Redesigning a nanobody against an archaeal CMP/dCMP-type deaminase domain, one mutant at a time

The target is a CMP/dCMP-type deaminase domain-containing protein from a Euryarchaeota archaeon, and the sequence used here may be only one domain of it. Enzymes of this family typically remove an amino group from cytosine-bearing nucleotides. The binder is a nanobody of 117 residues. All structures and outcomes below are computed, not measured: the effect of each sequence change was judged from how favorably a structure prediction model scored the interface. Whether any of these designs really binds is unknown. Residues in both proteins are counted sequentially along the chains shown, not by an antibody numbering scheme.

Target sequence: MGKIERPSLESLIMDFTMSLTRRATCKRFQVGCVITSEDMTQIYGFGYNGTAKGLSHDDCRADQQGLCGCVHAEVNALIKVRANDPRKVVFVTAQPCVTCAKAIVNSGVSKVYYRATYRSDEGLDVVRKVGIDVERV

Starting nanobody sequence: QVQLQESGGGLVQPGGSLRLSCAASGFTFSKYDMRWYRQAPGEEREFVAFISDDGSYTNYADSVKGRFTISRDNGKNTLYLQMNSLKPEDTAVYFCVAETKKGRRSWGQGTQVTVSS

Co-folded model of the target and the binder:
Amino acid sequence: MGKIERPSLESLIMDFTMSLTRRATCKRFQVGCVITSEDMTQIYGFGYNGTAKGLSHDDCRADQQGLCGCVHAEVNALIKVRANDPRKVVFVTAQPCVTCAKAIVNSGVSKVYYRATYRSDEGLDVVRKVGIDVERV
Amino acid sequence: QVQLQESGGGLVQPGGSLRLSCAASGFTFSKYDMRWYRQAPGEEREFVAFISDDGSYTNYADSVKGRFTISRDNGKNTLYLQMNSLKPEDTAVYFCVAETKKGRRSWGQGTQVTVSS
């Protein structure tokens, strides 16, 4: 008789990941990323985009194409991971760029969840090409 | 089976407006992300707009941002594109696209939009 509908773990973790965007300091995009175990019961690390630790946010050049010096959320999350797990799950609030997609490929990731889309799927295509499962949530 | 039928295209003068509709059937509409694409003669299909399955997130091509509005009515299984301030460059066949969360796409037949004086 249970009428309780529980949200999926992936939707809950994506909601948390979306909340991280409120910490981003980039003027152009606000992105969050969370890295979990395969069963999504452990959070190995998280991040959001911003300038490198100890540098001024006033140096952001995001209003000039190609001059943004912010570290991407995916990189900030991945460098925090200490777990030696070859089947990690990535949650990112926007589809990764090609550079971040390659970092994900090299990091022992089995699944990528994302929310927001770009005009181009180039980053997702990199992830899919190597057999990593990709899903919007 | 995914069925998508676009309507509302036609001839309009520059600066005019059109509202496109896409009627969906044969699948659970509220579980699919939806997109509009367009294709001008001799060109590749171009992304226009995206809306998530629950309508909470939208995204637009830069060329239409501020002029076009994507929306959906999950109760009526219908996707919409409100096109304002139309330009000759907007002339194209417009396609409704249903997309699974894993990225599999199903395409409508398209509706012609012509912006000409």

The site lies near the C-terminal end of the target. It includes the strand residues K111 and Y114, the loop R115, A116 and T117, the helix residues D121 and R128, and the strand D133 to R136. It is a strongly charged surface, with bases and acids close together and a few less polar patches between them.

In the starting model, three binder loops and some framework residues shared the work. In CDR1, binder D33 paired with target R136. In CDR2, F50 lay against T117 and R136, D53 also paired with R136, Y57 touched A116, and N59 hydrogen-bonded to the backbone of T117. In CDR3, K101 ran backbone to backbone with R136, K102 formed salt bridges with D133 and E135, and R105 formed one with D121. Framework residues F47 and D62 both reached R119.

The first mutant combined S to N at position 52 in CDR2 with R to K at position 105 in CDR3. It is expected to hurt, so the starting sequence remained the working design. S52 had only grazed target R136, while R105 held the salt bridge to D121. The mutant's interface was not modelled reliably enough to show what replaced these contacts. Lysine keeps the positive charge, so loss of charge cannot be the explanation, and the pair leaves the cause open.

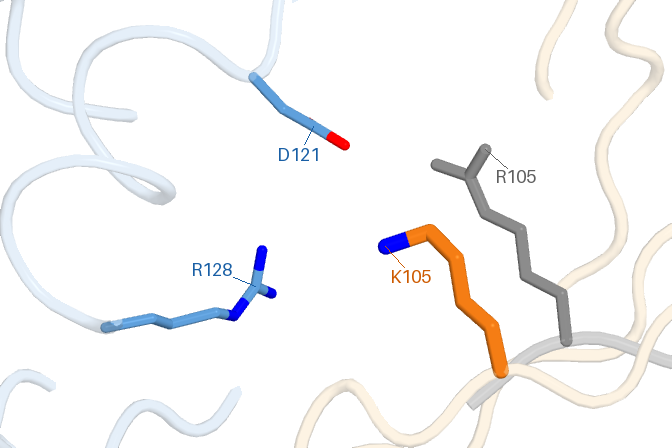
R105K near target residues D121 and R128, with the old side chain in gray, the new one in orange and the target's residues in blue. Dashes in these pictures mark polar contacts in a single prediction; the text goes by what most predictions agree on, which may be fewer bonds.

The next mutant carried a single change, S to K at position 52. This too is expected to hurt, and the working design stayed as it was. The small serine had sat at the edge of the contact with R136. No dependable placement emerged for the lysine, but a likely reason is that it brought a second positive charge towards that arginine.

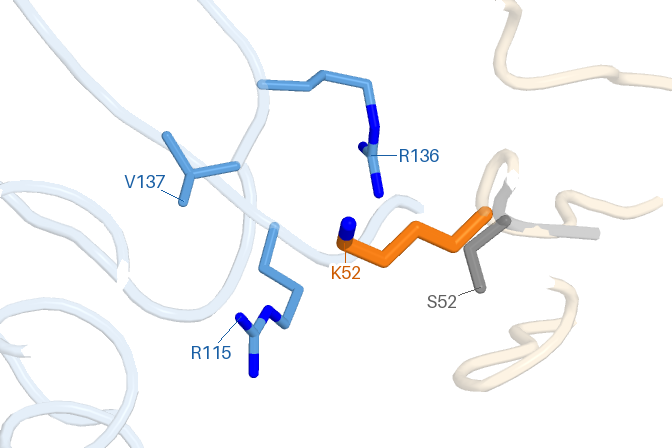
S52K near target residues R115, R136 and V137.

Then came D to S at position 33 in CDR1 together with R to Q at position 105. The mutant is expected to hurt and was not carried forward. Before the changes, D33 paired with R136 and R105 with D121. Serine and glutamine are both uncharged, so neither salt bridge could be kept, which may account for the result. The new contacts could not be read with confidence, and the two losses cannot be separated.

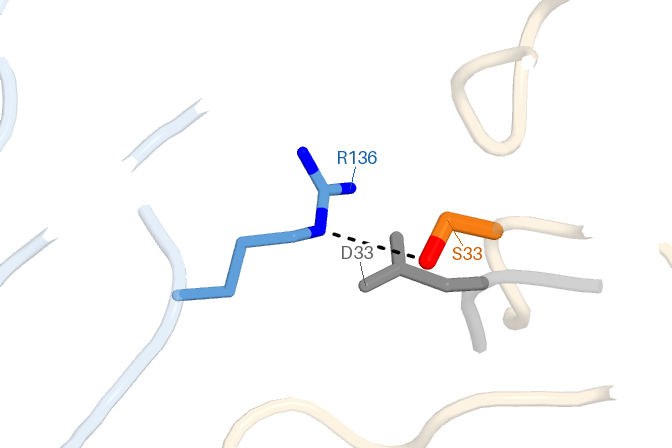
D33S beside target residue R136.

Two CDR2 positions changed in the following mutant: F to R at position 50 and D to E at position 53. It is expected to hurt, and the working design was kept. F50 had rested on T117 and R136, and D53 had paired with R136. The modelled interface was again too uncertain to trust in detail. Glutamate preserves the acid at position 53, so the more plausible problem is an arginine at position 50 facing the target's own R136, although the pair does not prove it.

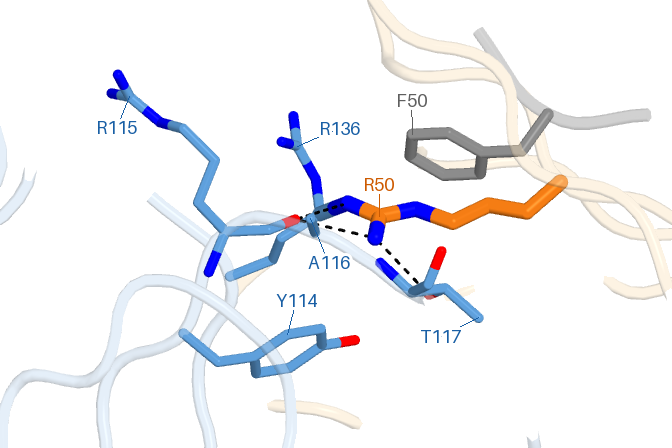
F50R near target residues Y114, R115, A116, T117 and R136.

Position 50 changed again in a mutant that joined R to S at position 35 with F to E at position 50. It is expected to help by a large margin, and it became the working design. R35 had made only slight contact with T117, and S35 made no steady contact with the target. E50, by contrast, hydrogen-bonded to both the backbone and the side chain of T117, lay against that residue, and formed a salt bridge with R136. E99 in CDR3 also gained a salt bridge to R136, and F47 moved from R119 to T117. The salt bridges from D53 to R136 and from D62 to R119 disappeared. An acid at position 50 probably suits a spot between a polar threonine and an arginine, but the share owed to R35S is unknown.

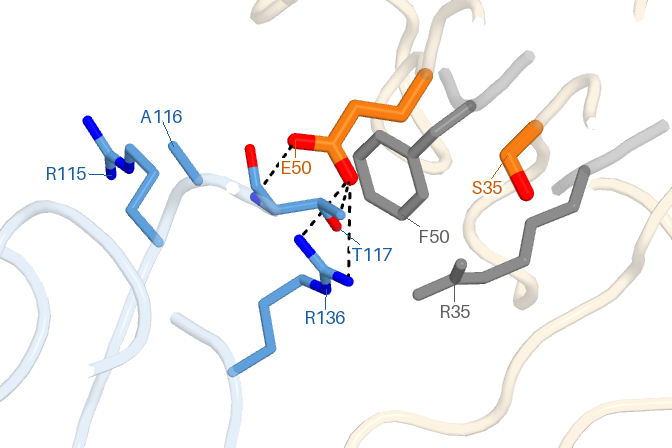
F50E and R35S near target residues R115, A116, T117 and R136.

A lone CDR3 change followed, G to V at position 103. It is expected to help, and it was carried into the working design. G103 had scarcely met R128. V103 lay against Y114, and its backbone hydrogen-bonded to R128. The salt bridge from D33 to R136 was lost, yet the overall prediction still improved. The likely gain is a small nonpolar side chain set against the ring of Y114.

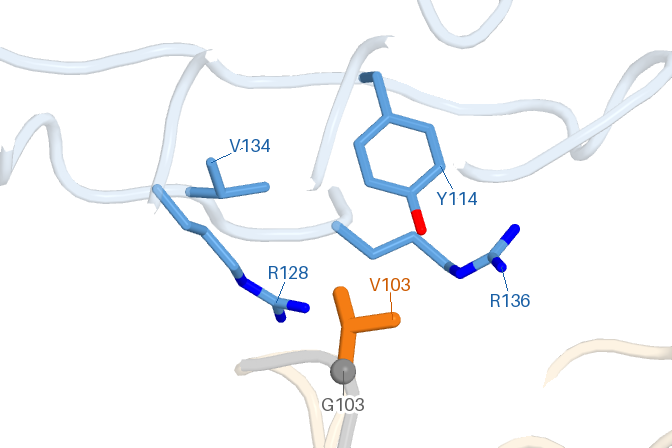
G103V near target residues Y114, R128, V134 and R136.

The mutant after that paired Y to R at position 57 with E to K at position 99. It is expected to hurt badly, and the working design did not change. Y57 had rested on R115, and E99 had formed its salt bridge with R136. The contacts of the new side chains could not be resolved. Both changes place a positive charge where the target already presents an arginine, so repulsion is a reasonable inference, with no way to divide the blame.

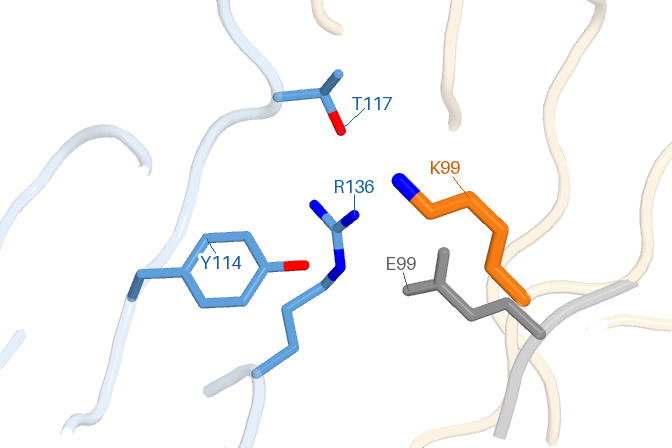
E99K, laid onto the earlier design's pose, near target residues Y114, T117 and R136.

Next, D to F at position 33 was combined with V to Y at position 103. The mutant is expected to hurt and was set aside. This is not evident from its contacts, which grew. F33 lay against R136 and V137, where D33 had made only slight contact with R136. Y103 reached Y114, D121, L124 and R128, hydrogen-bonded to D121, and kept its backbone bond to R128. E99 also gained a hydrogen bond to Y114. The contacts do not explain the result, which is a reminder that more touching is not always better.

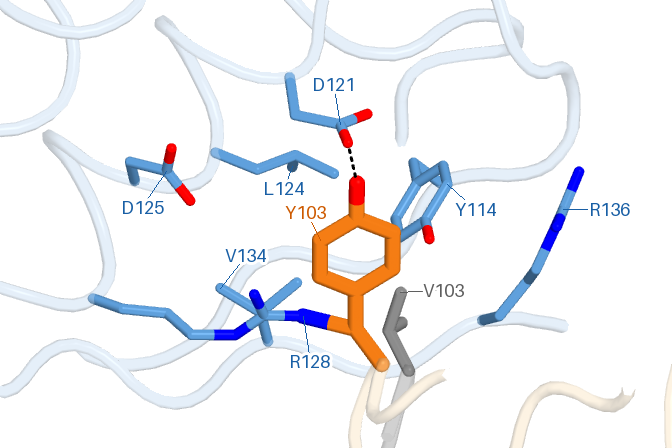
V103Y near target residues Y114, D121, L124, D125, R128, V134 and R136.

E to M at position 50 and N to R at position 59 were then tried together in CDR2. The mutant is expected to hurt severely, so the working design stood. E50 had held both T117 and R136, while N59 had hydrogen-bonded to the backbone of T117. No reliable new arrangement was modelled. Methionine cannot form a salt bridge with R136, which is probably part of the loss, though N59R may also have contributed.

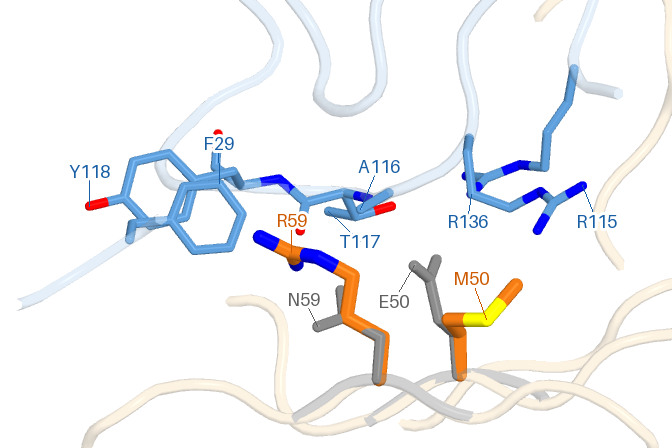
E50M and N59R, laid onto the earlier design's pose, near target residues F29, R115, A116, T117, Y118 and R136.

The next mutant brought D to N at position 33 and Y to W at position 57. It is expected to help, and it became the working design. Its contacts hardly moved: N33 still only brushed R136, and W57 rested on R115 much as Y57 had. Tryptophan's larger aromatic surface may suit the arginine, but the contacts do not settle which change mattered.

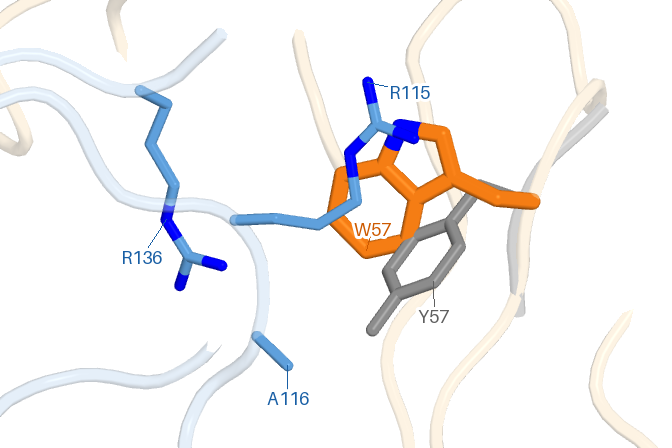
Y57W near target residues R115, A116 and R136.

E to D at position 50 was joined by R to F at position 105. This mutant is expected to hurt by a wide margin and was not adopted. E50 had served T117 and R136, and R105 had paired with D121 despite lying near the similarly charged R136. The new contacts were too uncertain to describe. Phenylalanine cannot pair with D121, a probable cost, while aspartate keeps the acid but is shorter. The pair does not show which change did more harm.

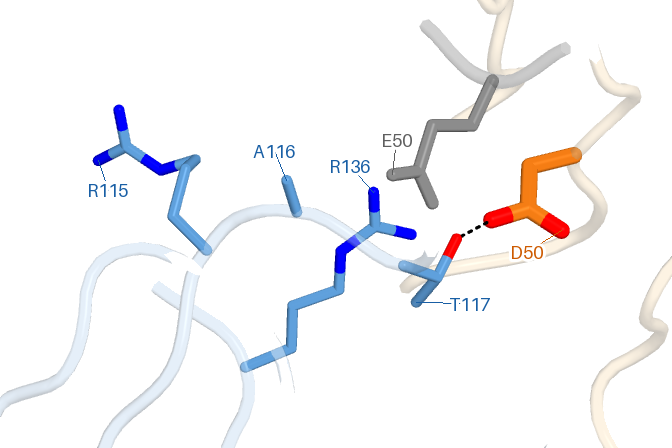
E50D near target residues R115, A116, T117 and R136.

The same R to F change at position 105 returned alongside N to L at position 33. Again the mutant is expected to hurt greatly, and the working design was retained. L33 lay more fully against R136 than N33 had, but F105 found no lasting contact with the target. The salt bridge to D121 was gone, as was the hydrogen bond from V103's backbone to R128. Losing the charged partner for D121 probably outweighed the extra contact at position 33.

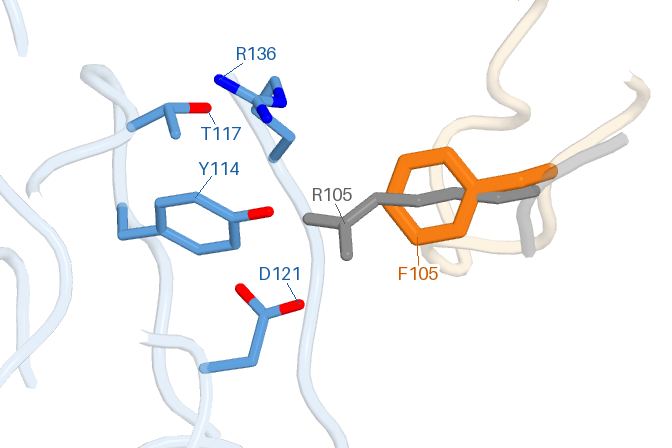
R105F near target residues Y114, T117, D121 and R136.

A single change, E to Q at position 99, came next. It is expected to hurt very substantially and was rejected. E99 had lain against R136 and formed a salt bridge with it. Q99 stayed against R136 and hydrogen-bonded to both Y114 and R136, but the salt bridge was lost, along with the backbone hydrogen bonds from K102 and V103 to R128. Since glutamine is close to glutamate in size, the missing negative charge is the likeliest cause.

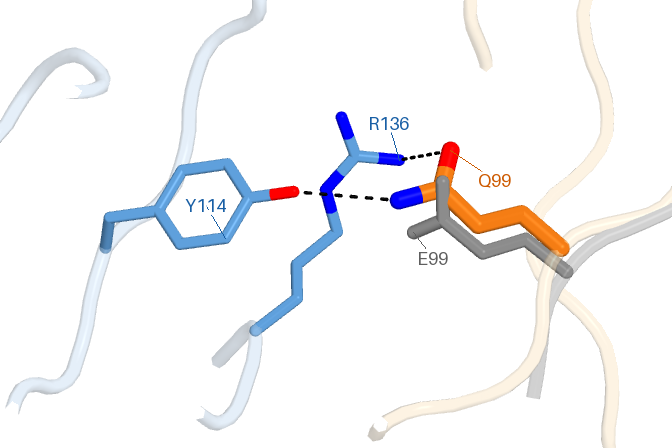
E99Q near target residues Y114 and R136.

Position 99 was also changed in a mutant combining E to K there with V to Y at position 103. A large loss is expected, and the working design remained in place. E99 had paired with R136, while V103 had lain against Y114, R128 and E135 and bonded to R128 through its backbone. The replacement contacts could not be assigned. A lysine facing R136 probably hurts through like charge, but Y103 may have added to the damage.

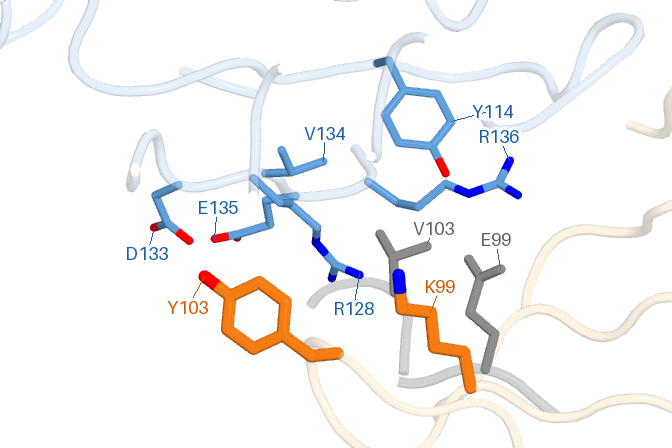
V103Y and E99K, laid onto the earlier design's pose, near target residues Y114, R128, D133, V134, E135 and R136.

Another mutant joined N to M at position 59 with E to G at position 99. It is expected to hurt heavily and was not kept. The old N59 had hydrogen-bonded to the backbone of T117, and the old E99 had paired with R136. The model offered no trustworthy view of the new contacts. Glycine has no side chain with which to pair with R136, a likely source of loss, though methionine also gives up asparagine's polar group.

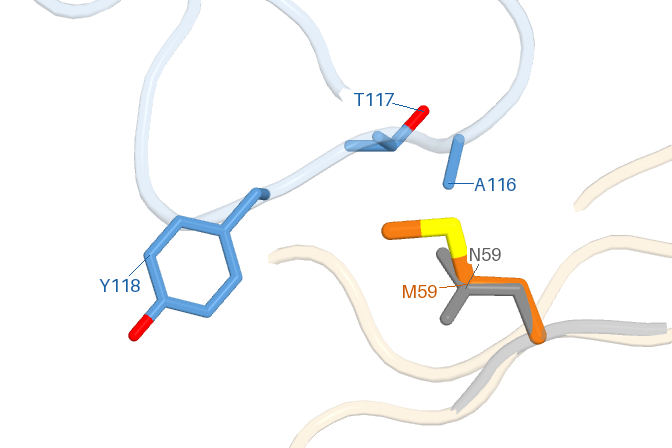
N59M, laid onto the earlier design's pose, near target residues A116, T117 and Y118.

N to D at position 59 and R to T at position 105 were then made together. This mutant, too, is expected to hurt by a large margin, so the working design was unchanged. N59 had held the backbone of T117, and R105 had held D121. The new contacts were left unresolved. Threonine cannot supply the positive charge that paired with D121, which may explain part of the fall, but the effect of N59D is not isolated.

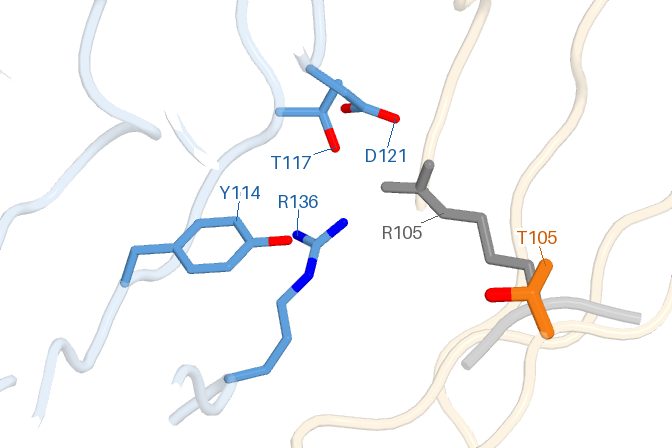
R105T, laid onto the earlier design's pose, near target residues Y114, T117, D121 and R136.

The best design overall was therefore the one carrying D33N, R35S, F50E, Y57W and G103V. It is expected to be far better than the start, and its interface was modelled with confidence.

Final nanobody sequence: QVQLQESGGGLVQPGGSLRLSCAASGFTFSKYNMSWYRQAPGEEREFVAEISDDGSWTNYADSVKGRFTISRDNGKNTLYLQMNSLKPEDTAVYFCVAETKKVRRSWGQGTQVTVSS

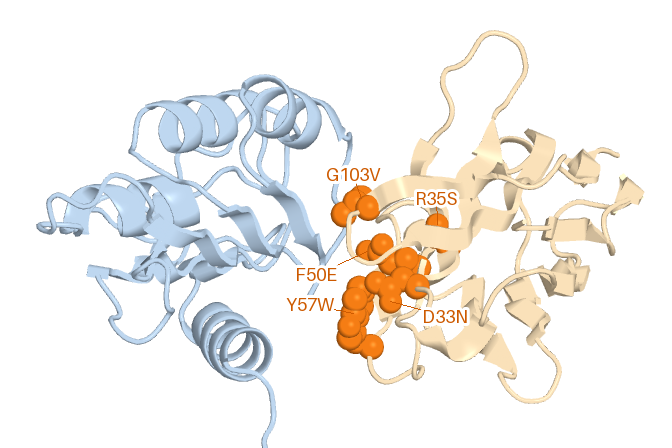
The whole final complex, with the target in pale blue, the binder in pale orange and the side chains that differ from the start shown as orange spheres.

For the next binder to this site, the predictions favor matching its charges closely. Target R136 wants acids, supplied by E50 and E99. At position 99 the case is firm, because glutamine alone was costly; lysine and glycine also fared badly, though in company. At position 50, glutamate also serves T117, and arginine, methionine and aspartate all did poorly, each alongside another change. Added positive charge near R136 is best avoided, as S52K suggests. D121 appears to want arginine at position 105: lysine, glutamine, phenylalanine and threonine all accompanied losses, but never alone. K102 pairs with D133 and E135, and its neighbor K101 bonds to R136 through its backbone; neither was tested. Asparagine at position 59 suits the backbone of T117, and arginine, methionine and aspartate there all came with large losses, again in pairs. Position 103 favors a compact nonpolar side chain against Y114: valine helped by itself, while tyrosine appeared only in mutants that lost. An aromatic residue at position 57 suits R115, with tryptophan promising but not isolated. Position 33 remains unclear, since every change there came with another.